Nanobody mutants against dTDP-4-keto-6-deoxy-D-glucose epimerase

The target is dTDP-4-keto-6-deoxy-D-glucose epimerase from the Microgenomates group, possibly one domain of it: MTMIMTQFYHPIPDLEIKNGIYKTKIDGLYFVSSQLHEDSRGFFAELCKIPSLNEILDKPFIIKQINHAHSQTYVVRGMHAESWRKLVAIVKGTAFCALVDIRPDSLTFKQVEIFNLGPQALYGCLFVPIGVANSIAVEKDEVEYLYFVDALYKDRNPKGDQAISLFDPDLQIPWPIEKEKMIISERDQKSVQLRDLYPEKF

The starting nanobody, numbered sequentially along its chain as the target is: QVQLVESGGGLVQPRGSLRLSCAASGFISSIYLISWYRQAPGKEREMVSTIYYYTGITNYSDSVKGRFTISRDNAKNTVYLHMNSLKPEDTAVYYCNAFLGRGQPWGQGTQVTVSS

Predicted complex (target, then binder):
Amino acid sequence: MTMIMTQFYHPIPDLEIKNGIYKTKIDGLYFVSSQLHEDSRGFFAELCKIPSLNEILDKPFIIKQINHAHSQTYVVRGMHAESWRKLVAIVKGTAFCALVDIRPDSLTFKQVEIFNLGPQALYGCLFVPIGVANSIAVEKDEVEYLYFVDALYKDRNPKGDQAISLFDPDLQIPWPIEKEKMIISERDQKSVQLRDLYPEKF
Amino acid sequence: QVQLVESGGGLVQPRGSLRLSCAASGFISSIYLISWYRQAPGKEREMVSTIYYYTGITNYSDSVKGRFTISRDNAKNTVYLHMNSLKPEDTAVYYCNAFLGRGQPWGQGTQVTVSS
Repeated sequence: MTMIMTQFYHPIPDLEIKNGIYKTKIDGLYFVSSQLHEDSRGFFAELCKIPSLNEILDKPFIIKQINHAHSQTYVVRGMHAESWRKLVAIVKGTAFCALVDIRPDSLTFKQVEIFNLGPQALYGCLFVPIGVANSIAVEKDEVEYLYFVDALYKDRNPKGDQAISLFDPDLQIPWPIEKEKMIISERDQKSVQLRDLYPEKF
Repeated sequence: QVQLVESGGGLVQPRGSLRLSCAASGFISSIYLISWYRQAPGKEREMVSTIYYYTGITNYSDSVKGRFTISRDNAKNTVYLHMNSLKPEDTAVYYCNAFLGRGQPWGQGTQVTVSS
């Protein structure tokens, strides 16, 4: 009998670069812990201090557009590596988030990092560089997902966008939702496998 | 503020078992993760196991997978590390750590010694 256990990211102290910003196993993908301030009315959270993030980036992250997605139970979105950098937050609910490095010349090419994000799980933001594909899966309840991007939608180069199959056999993402129950867009159903993009890397 | 107090360390024979406790007090609602770390003499501190405080999701380092189990008793605000099949290389001071988002307080540590 074999038990397969998903290894979720956790921000151990040795991974901290500074000010609550942590390395992951994917080069340039960072976890940014959110600062929560509670009182009798609830809480206020500083999701990300952009100047602090910019201290560790080689080019400043300048937010040009802010997007909001609501996802019902069993929705899976991904895996998207778009031609903009992203700061991603789950502000309500809990999401399974798999990220994969699809940069063929990266030292961390094909590495997968898996997060359990949300106010009741690991609360913080992900800074996602170009060439790292991100995703969310909503196993229960509903999710409110914000992402901050450094280009307007109309100004990005759509030829630089990549979408990788959720079911890529080389990545083997351990989705917490049975495939038959997943709610997936037509775009995401038609995405390619990583070995089709970069056959020389396999 | 969150305070963590470890207990349950001691001397144990190889292949023996031991249960460590990490009792949390203070502003418990701010805890997202509880982790066990260990530090052997002359070595760097290393992660052993982590539990998501509310969801119960667990992670283990490769060196302890299949031998150690982390669990939580919500009624006592206590996290346990059940250590089985202990080896001399498990000898270390074991520390509890909490991730609060705005800090990671540590406990004082509890010594585990595995000898034949």

All structures and binding outcomes here are computational predictions, and none has been measured.

1. The starting nanobody, our first working design, has no reliably modelled position on the target, so its residues have no known partners. What happens with L100T, which puts a small polar side chain in place of a hydrophobic one in CDR3? The mutant is predicted to bind worse and is set aside. Its position is also uncertain, so no contact explains the result.

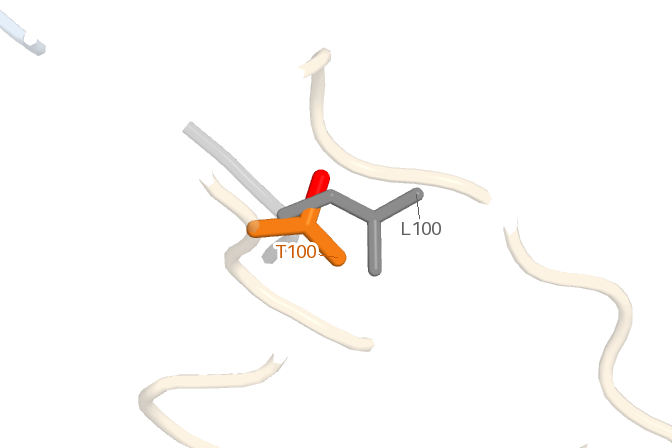
L100T is shown with the old side chain gray and the new one orange; target residues, blue in these close-ups, are too distant to be drawn here. Throughout, dashed lines are the polar contacts of just the one model drawn; only those that persist from model to model count as bonds in the text.

2. How does CDR2 respond to T50N with N59Y, which bring in an amide and a phenol ring at sites with no established partners? The pair is expected to hurt and is dropped. No trustworthy complex emerges, and the effects of the swaps cannot be separated.

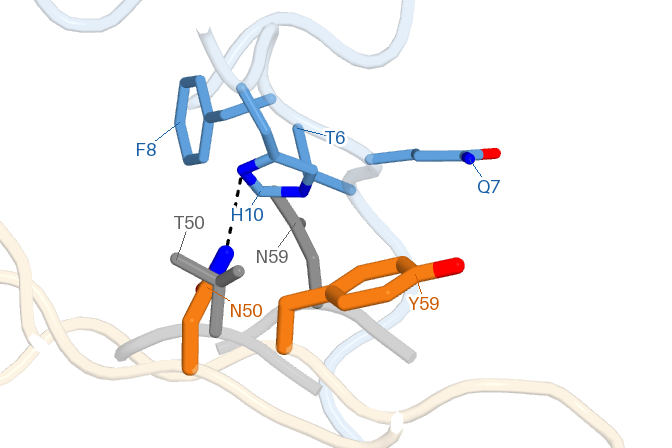
N59Y and T50N are shown with target T6, Q7, F8 and H10.

3. Y52S removes a ring from CDR2, while in CDR3 N97L replaces an amide with a hydrocarbon and R102K keeps a positive charge. How do they fare together? This mutant ranks worse than the start. With neither design convincingly docked, the cause is unknown.

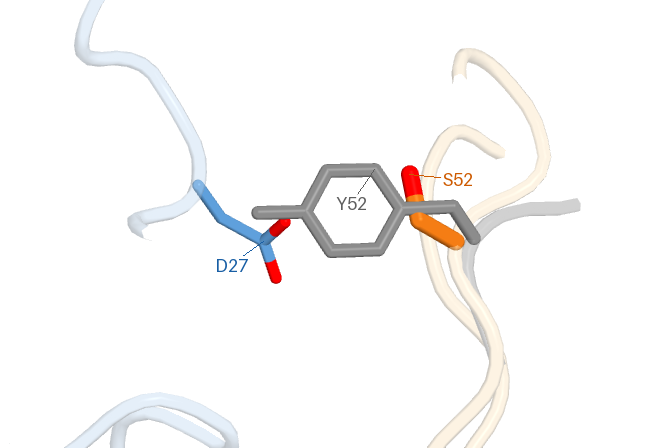
Y52S is shown near target D27, with the old binder laid onto the new pose.

4. What does a negative charge in CDR2 do, introduced by T55D? It is predicted to weaken binding, so threonine stays. Aspartate is costly to bury without a partner, but the placement is too doubtful to say whether that applies.

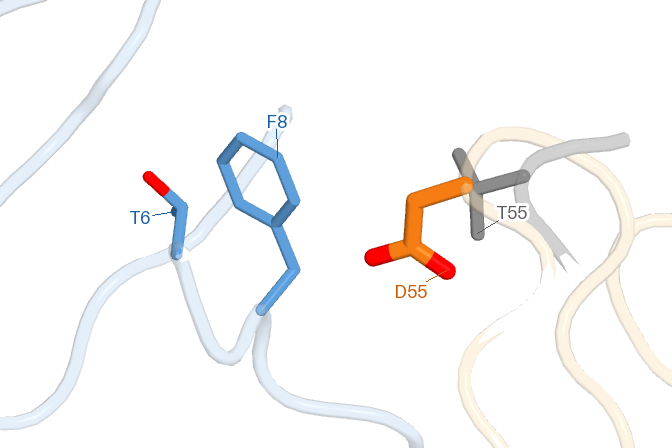
T55D is shown near target T6 and F8, with the old binder laid onto the new pose.

5. T50Q lengthens a polar side chain in CDR2, and G101S replaces a flexible glycine in CDR3. What is the combined effect? The swaps are predicted to be damaging and are discarded. There is still no dependable interface from which to read a reason.

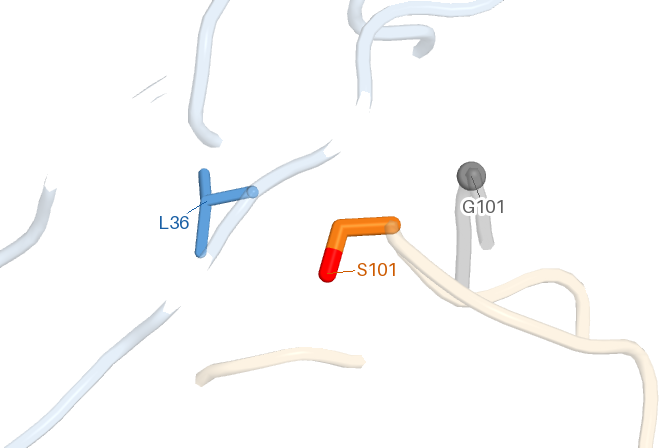
G101S is shown near target L36, with the old binder laid onto the new pose.

6. Suppose aromatic rings give way to flexible chains, through Y52Q in CDR2 and F99M in CDR3. Where does the mutant rank? It ranks worse than the working design. Its position remains unresolved, and neither swap can be singled out.

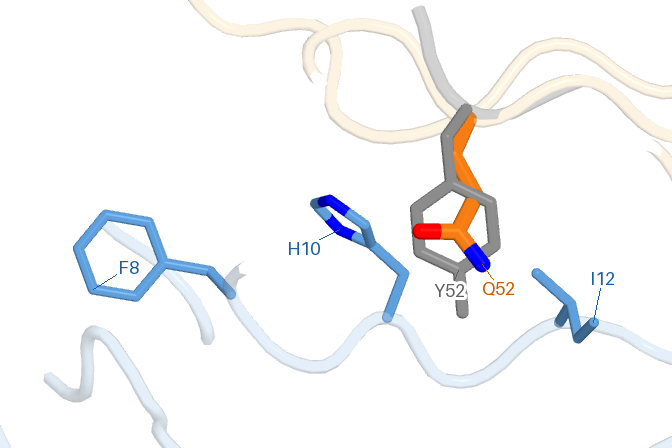
Y52Q is shown near target F8, H10 and I12, with the old binder laid onto the new pose.

7. What follows from F27L and S29E in CDR1 with Q104R in CDR3, which remove a ring and add opposite charges? The combination is expected to hurt and is not kept. The model settles on no binding site, leaving the decline unexplained.

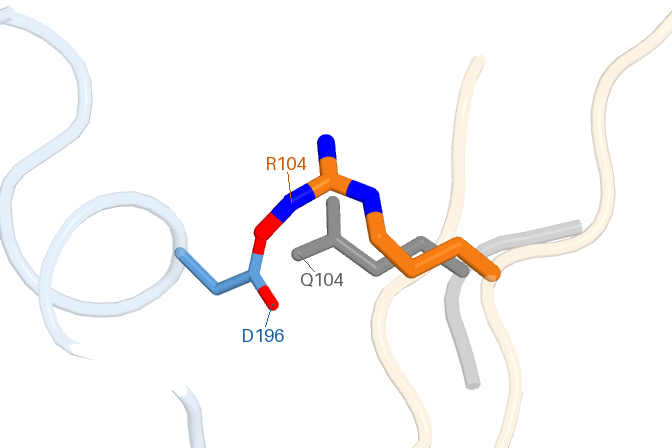
Q104R is shown near target D196, with the old binder laid onto the new pose.

8. I57S makes a CDR2 position polar, and Q104L makes a CDR3 position hydrophobic. How does that trade work out? The mutant is predicted to bind worse, and the start remains the working design. Again there are no reliable contacts to interpret.

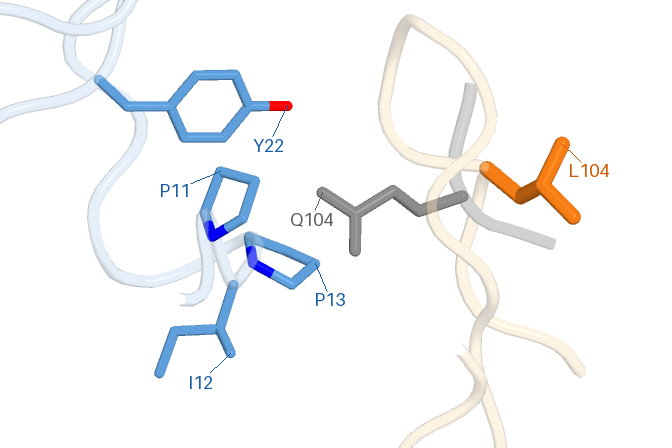
Q104L is shown with target P11, I12, P13 and Y22.

9. What if F99I alone keeps this CDR3 position hydrophobic but changes a flat ring to a branched chain? The swap is predicted to be damaging, so phenylalanine stays. Shape may matter here, though neither design is placed well enough to show how.

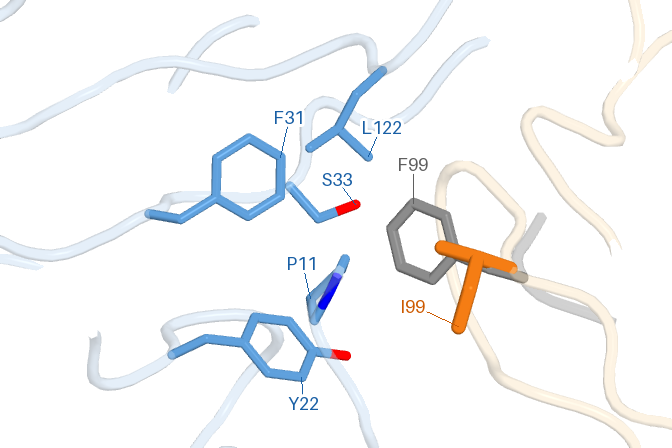
F99I is shown with target P11, Y22, F31, S33 and L122.

10. In CDR1, Y32Q exchanges a bulky ring with no established contacts for a slimmer amide. What does it do? The mutant is predicted to bind far better and becomes the working design. The nanobody now has a well-defined position, with its Q32 hydrogen-bonding to the backbone of target S34 and Y123. Glutamine can both donate and accept hydrogen bonds, and it may reach backbone groups where the rigid tyrosine fitted poorly.

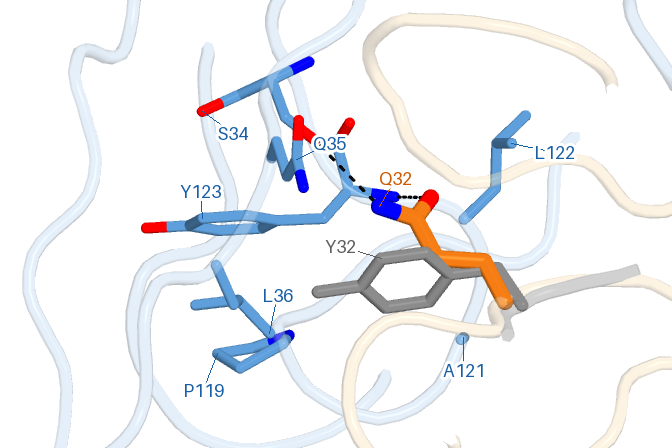
Y32Q is shown with nearby target residues including S34, Q35, L122 and Y123.

11. In this complex, the nanobody's F99 nestles among target P11, Y22, F31, S33 and L122. Its L100 grazes target S34 and Q35, while its R102 lies against target Q35 and hydrogen-bonds to the backbone of target N19. What do F99Y, L100R and R102K do to CDR3? They are predicted to weaken binding greatly and are dropped. The defined pose disappears. A hydroxyl forced into a largely hydrophobic patch is a plausible cause, but the added charge at 100 or the lost guanidinium at 102 could contribute.

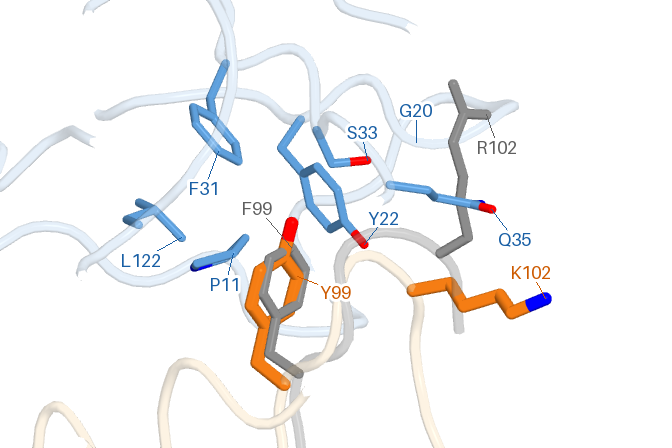
F99Y and R102K are shown with target residues including P11, Y22, F31, Q35 and L122.

12. The nanobody's Q104, in CDR3, touches target P13 and hydrogen-bonds to target Y22 and the backbone of target P11. What happens when Q104F puts a ring there? The swap is predicted to be tolerated, ranking about the same, and the working design is unchanged. The ring rests against target P11, I12, P13 and Y22, so hydrophobic contact seems to compensate for the lost hydrogen bonds. Elsewhere, nanobody Y60 gains contact with target M5, and nanobody M47 leaves target H10.

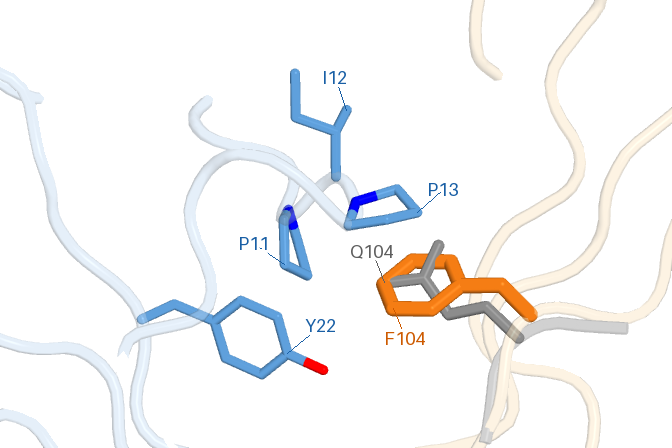
Q104F is shown with target P11, I12, P13 and Y22.

13. Now take F99Y, R102K and Q104N, altering the CDR3 residues that meet the target's F31 patch, Q35 and Y22, respectively. How does this set compare? It ranks far worse and is discarded. Nanobody Y99 retains only target P11 and L122, K102 keeps target Q35 but loses the bond to N19, and the shorter N104 just brushes target Y22. Nanobody L33 also loses target L122, and Y60 loses its backbone bond to target Q7. F99Y and R102K were both in mutant 11, which casts suspicion on them without distinguishing between them.

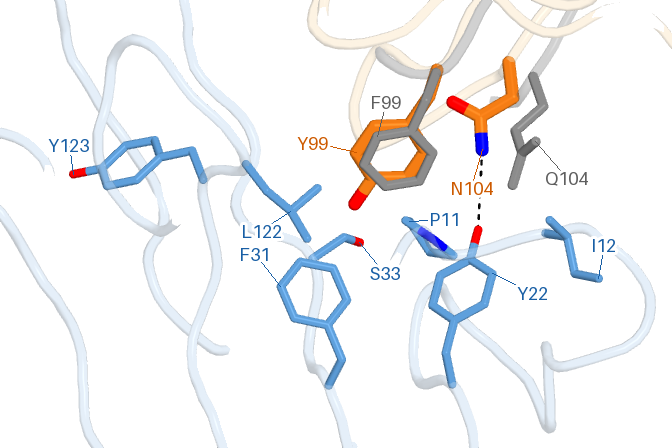
F99Y and Q104N are shown with target residues including P11, Y22, F31 and L122.

14. In the nanobody's CDR2, T50 only skims target H10, and I57 leans on target F8 and N116; in CDR3, Q104 sits by target P11, P13 and Y22. What comes of T50S, I57Y and Q104F? Together they are predicted to strengthen binding, and all three enter the working design. Nanobody S50 lies against target H10 and hydrogen-bonds to it, perhaps because losing a methyl allows a closer fit. Y57 keeps the old contacts, adds target F96 and hydrogen-bonds to target E139, using both ring and hydroxyl. F104 covers target P11, I12, P13 and Y22. Nanobody T55 shifts from target A121 to N116, and Y60 loses its bond to target Q7. Since Q104F alone made little difference, the gain probably involves CDR2, though neither swap there is isolated.

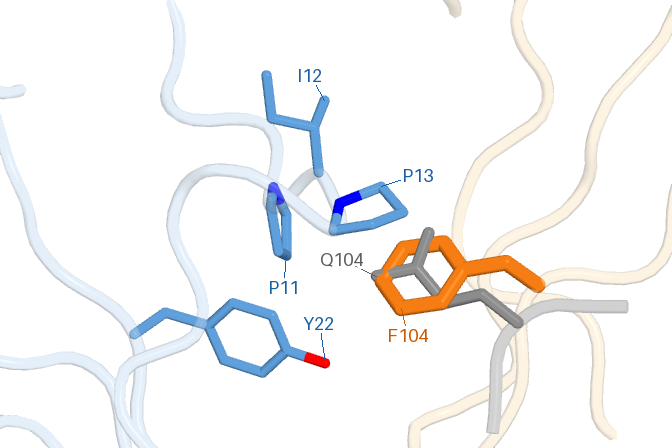
Q104F is shown in this mutant with target P11, I12, P13 and Y22.

15. The nanobody's N59, in CDR2, contacts target T6 and F8 and hydrogen-bonds to the backbone of target Q7 and F8. Its F99 occupies the patch around target F31, and its R102 lies along target Q35. What is expected of N59M, F99K and R102P? They are expected to hurt badly and are not kept. The complex can no longer be modelled with confidence. Any of them could be responsible: methionine lacks the amide's bonding groups, lysine brings charge to a hydrophobic surface, and proline constrains the loop.

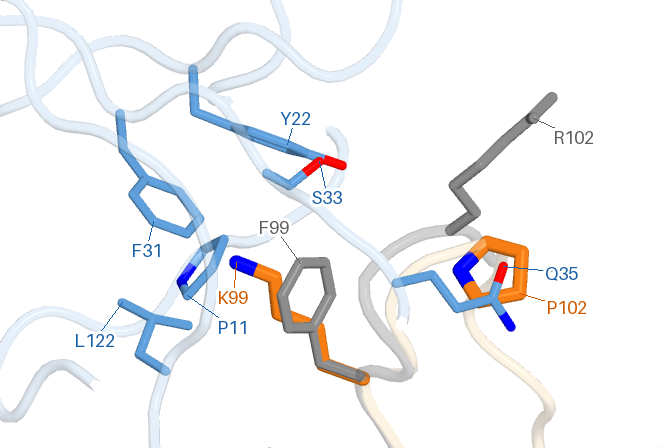
F99K and R102P are shown with target residues including Y22, F31, Q35 and L122, with the mutant laid onto the earlier design's pose.

16. Consider Y57R, F99P and L100F. The nanobody's Y57 spans target F8, F96, N116 and E139, its F99 fills the F31 patch on the target, and its L100 lightly meets target S34 and Q35. How does this mutant fare? It is predicted to bind far worse, so the working design stands. No reliable pose survives. Arginine could in principle pair with target E139, but removing both well-seated rings probably costs too much, and the extra bulk at 100 may add to the problem.

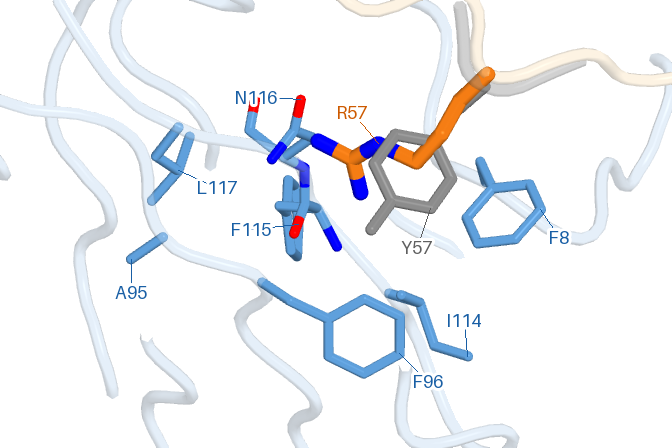
Y57R is shown with target residues including F8, F96 and N116, with the mutant laid onto the earlier design's pose.

17. The nanobody's F104 lies across target P11, I12, P13 and Y22. What does F104V, smaller but still hydrophobic, do? The mutant ranks worse, and phenylalanine is retained. Valine makes no lasting contact with the target. Nanobody Y57 also loses target F96 and R102 loses target Q35, although Y60 regains its backbone bond to target Q7. Reach seems to matter: glutamine and phenylalanine both engage this surface, whereas the shorter valine and asparagine hardly do.

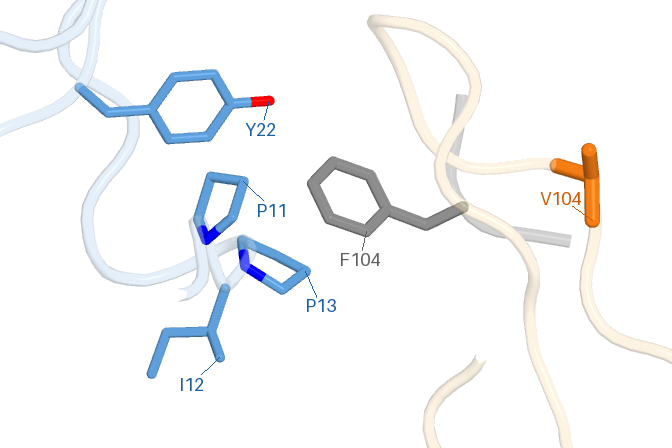
F104V is shown with target P11, I12, P13 and Y22.

18. The nanobody's L33, in CDR1, touches target H10 and L122, and its T58, in CDR2, has only glancing contact with target F8. What results from trimming both with L33V and T58A? The pair is predicted to be advantageous and joins the working design. Nanobody V33 keeps only target H10, A58 still grazes target F8, and Y52 gains a hydrogen bond to the backbone of target N116. Meanwhile, nanobody S29 loses a bond to target E38, and Q32 loses its bond to target S34 and its close packing with Y123. Smaller side chains may let CDR2 settle better, but the contacts do not clearly explain the gain or assign it to either swap.

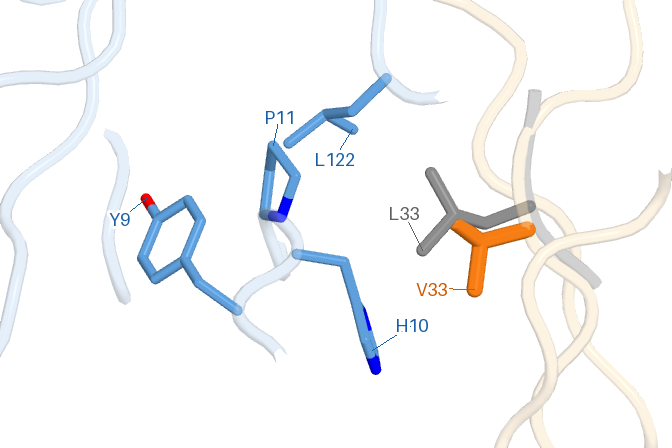
L33V is shown with target Y9, H10, P11 and L122.

Mutant 18 is the best design overall, carrying Y32Q, L33V, T50S, I57Y, T58A and Q104F. It has a confidently modelled interface and is predicted to bind far better than the start.

Its sequence is: QVQLVESGGGLVQPRGSLRLSCAASGFISSIQVISWYRQAPGKEREMVSSIYYYTGYANYSDSVKGRFTISRDNAKNTVYLHMNSLKPEDTAVYYCNAFLGRGFPWGQGTQVTVSS

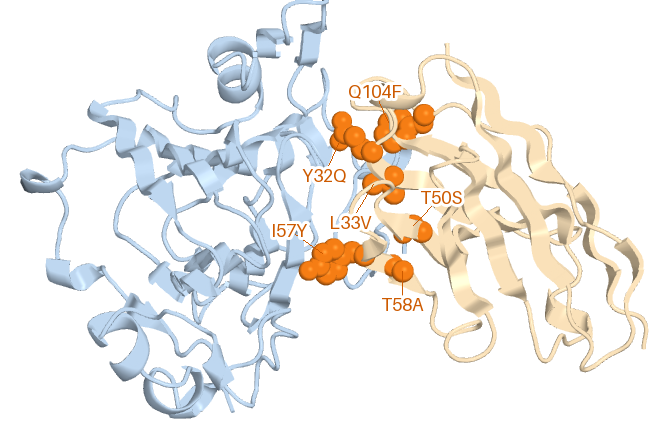
The final complex is shown with the target pale blue, the nanobody pale orange and the side chains that differ from the start as orange spheres.

The predictions favor a binder that follows the target's N-terminal loop and covers the neighboring strands with aromatic rings. Nanobody F99 sits against target P11, F31 and L122, and F104 against target P11, I12, P13 and Y22, where glutamine also serves. Tyrosine suits positions 52 and 57, which both meet target F8 and N116: the hydrogen bonds of Y52 go to the backbone of target Y9 and N116, and that of Y57 to target E139.

Around these rings, the models favor neutral polar side chains. Nanobody Q32, the one swap shown alone to bring a large predicted gain, bonds to the backbone of target Y123. S50 bonds to target H10, T55 to target N116, and N59 to the backbone of target Q7 and F8. The backbone of nanobody G101 bonds to target S33, R102 rests on target Q35, and framework M47 meets target I4 and H10. Small side chains at 33 and 58 are favored as a pair.

The predictions argue against tyrosine at 32, a short side chain at 104, and replacing F99. Every mutant that changed F99 ranked worse, although most carried other swaps as well.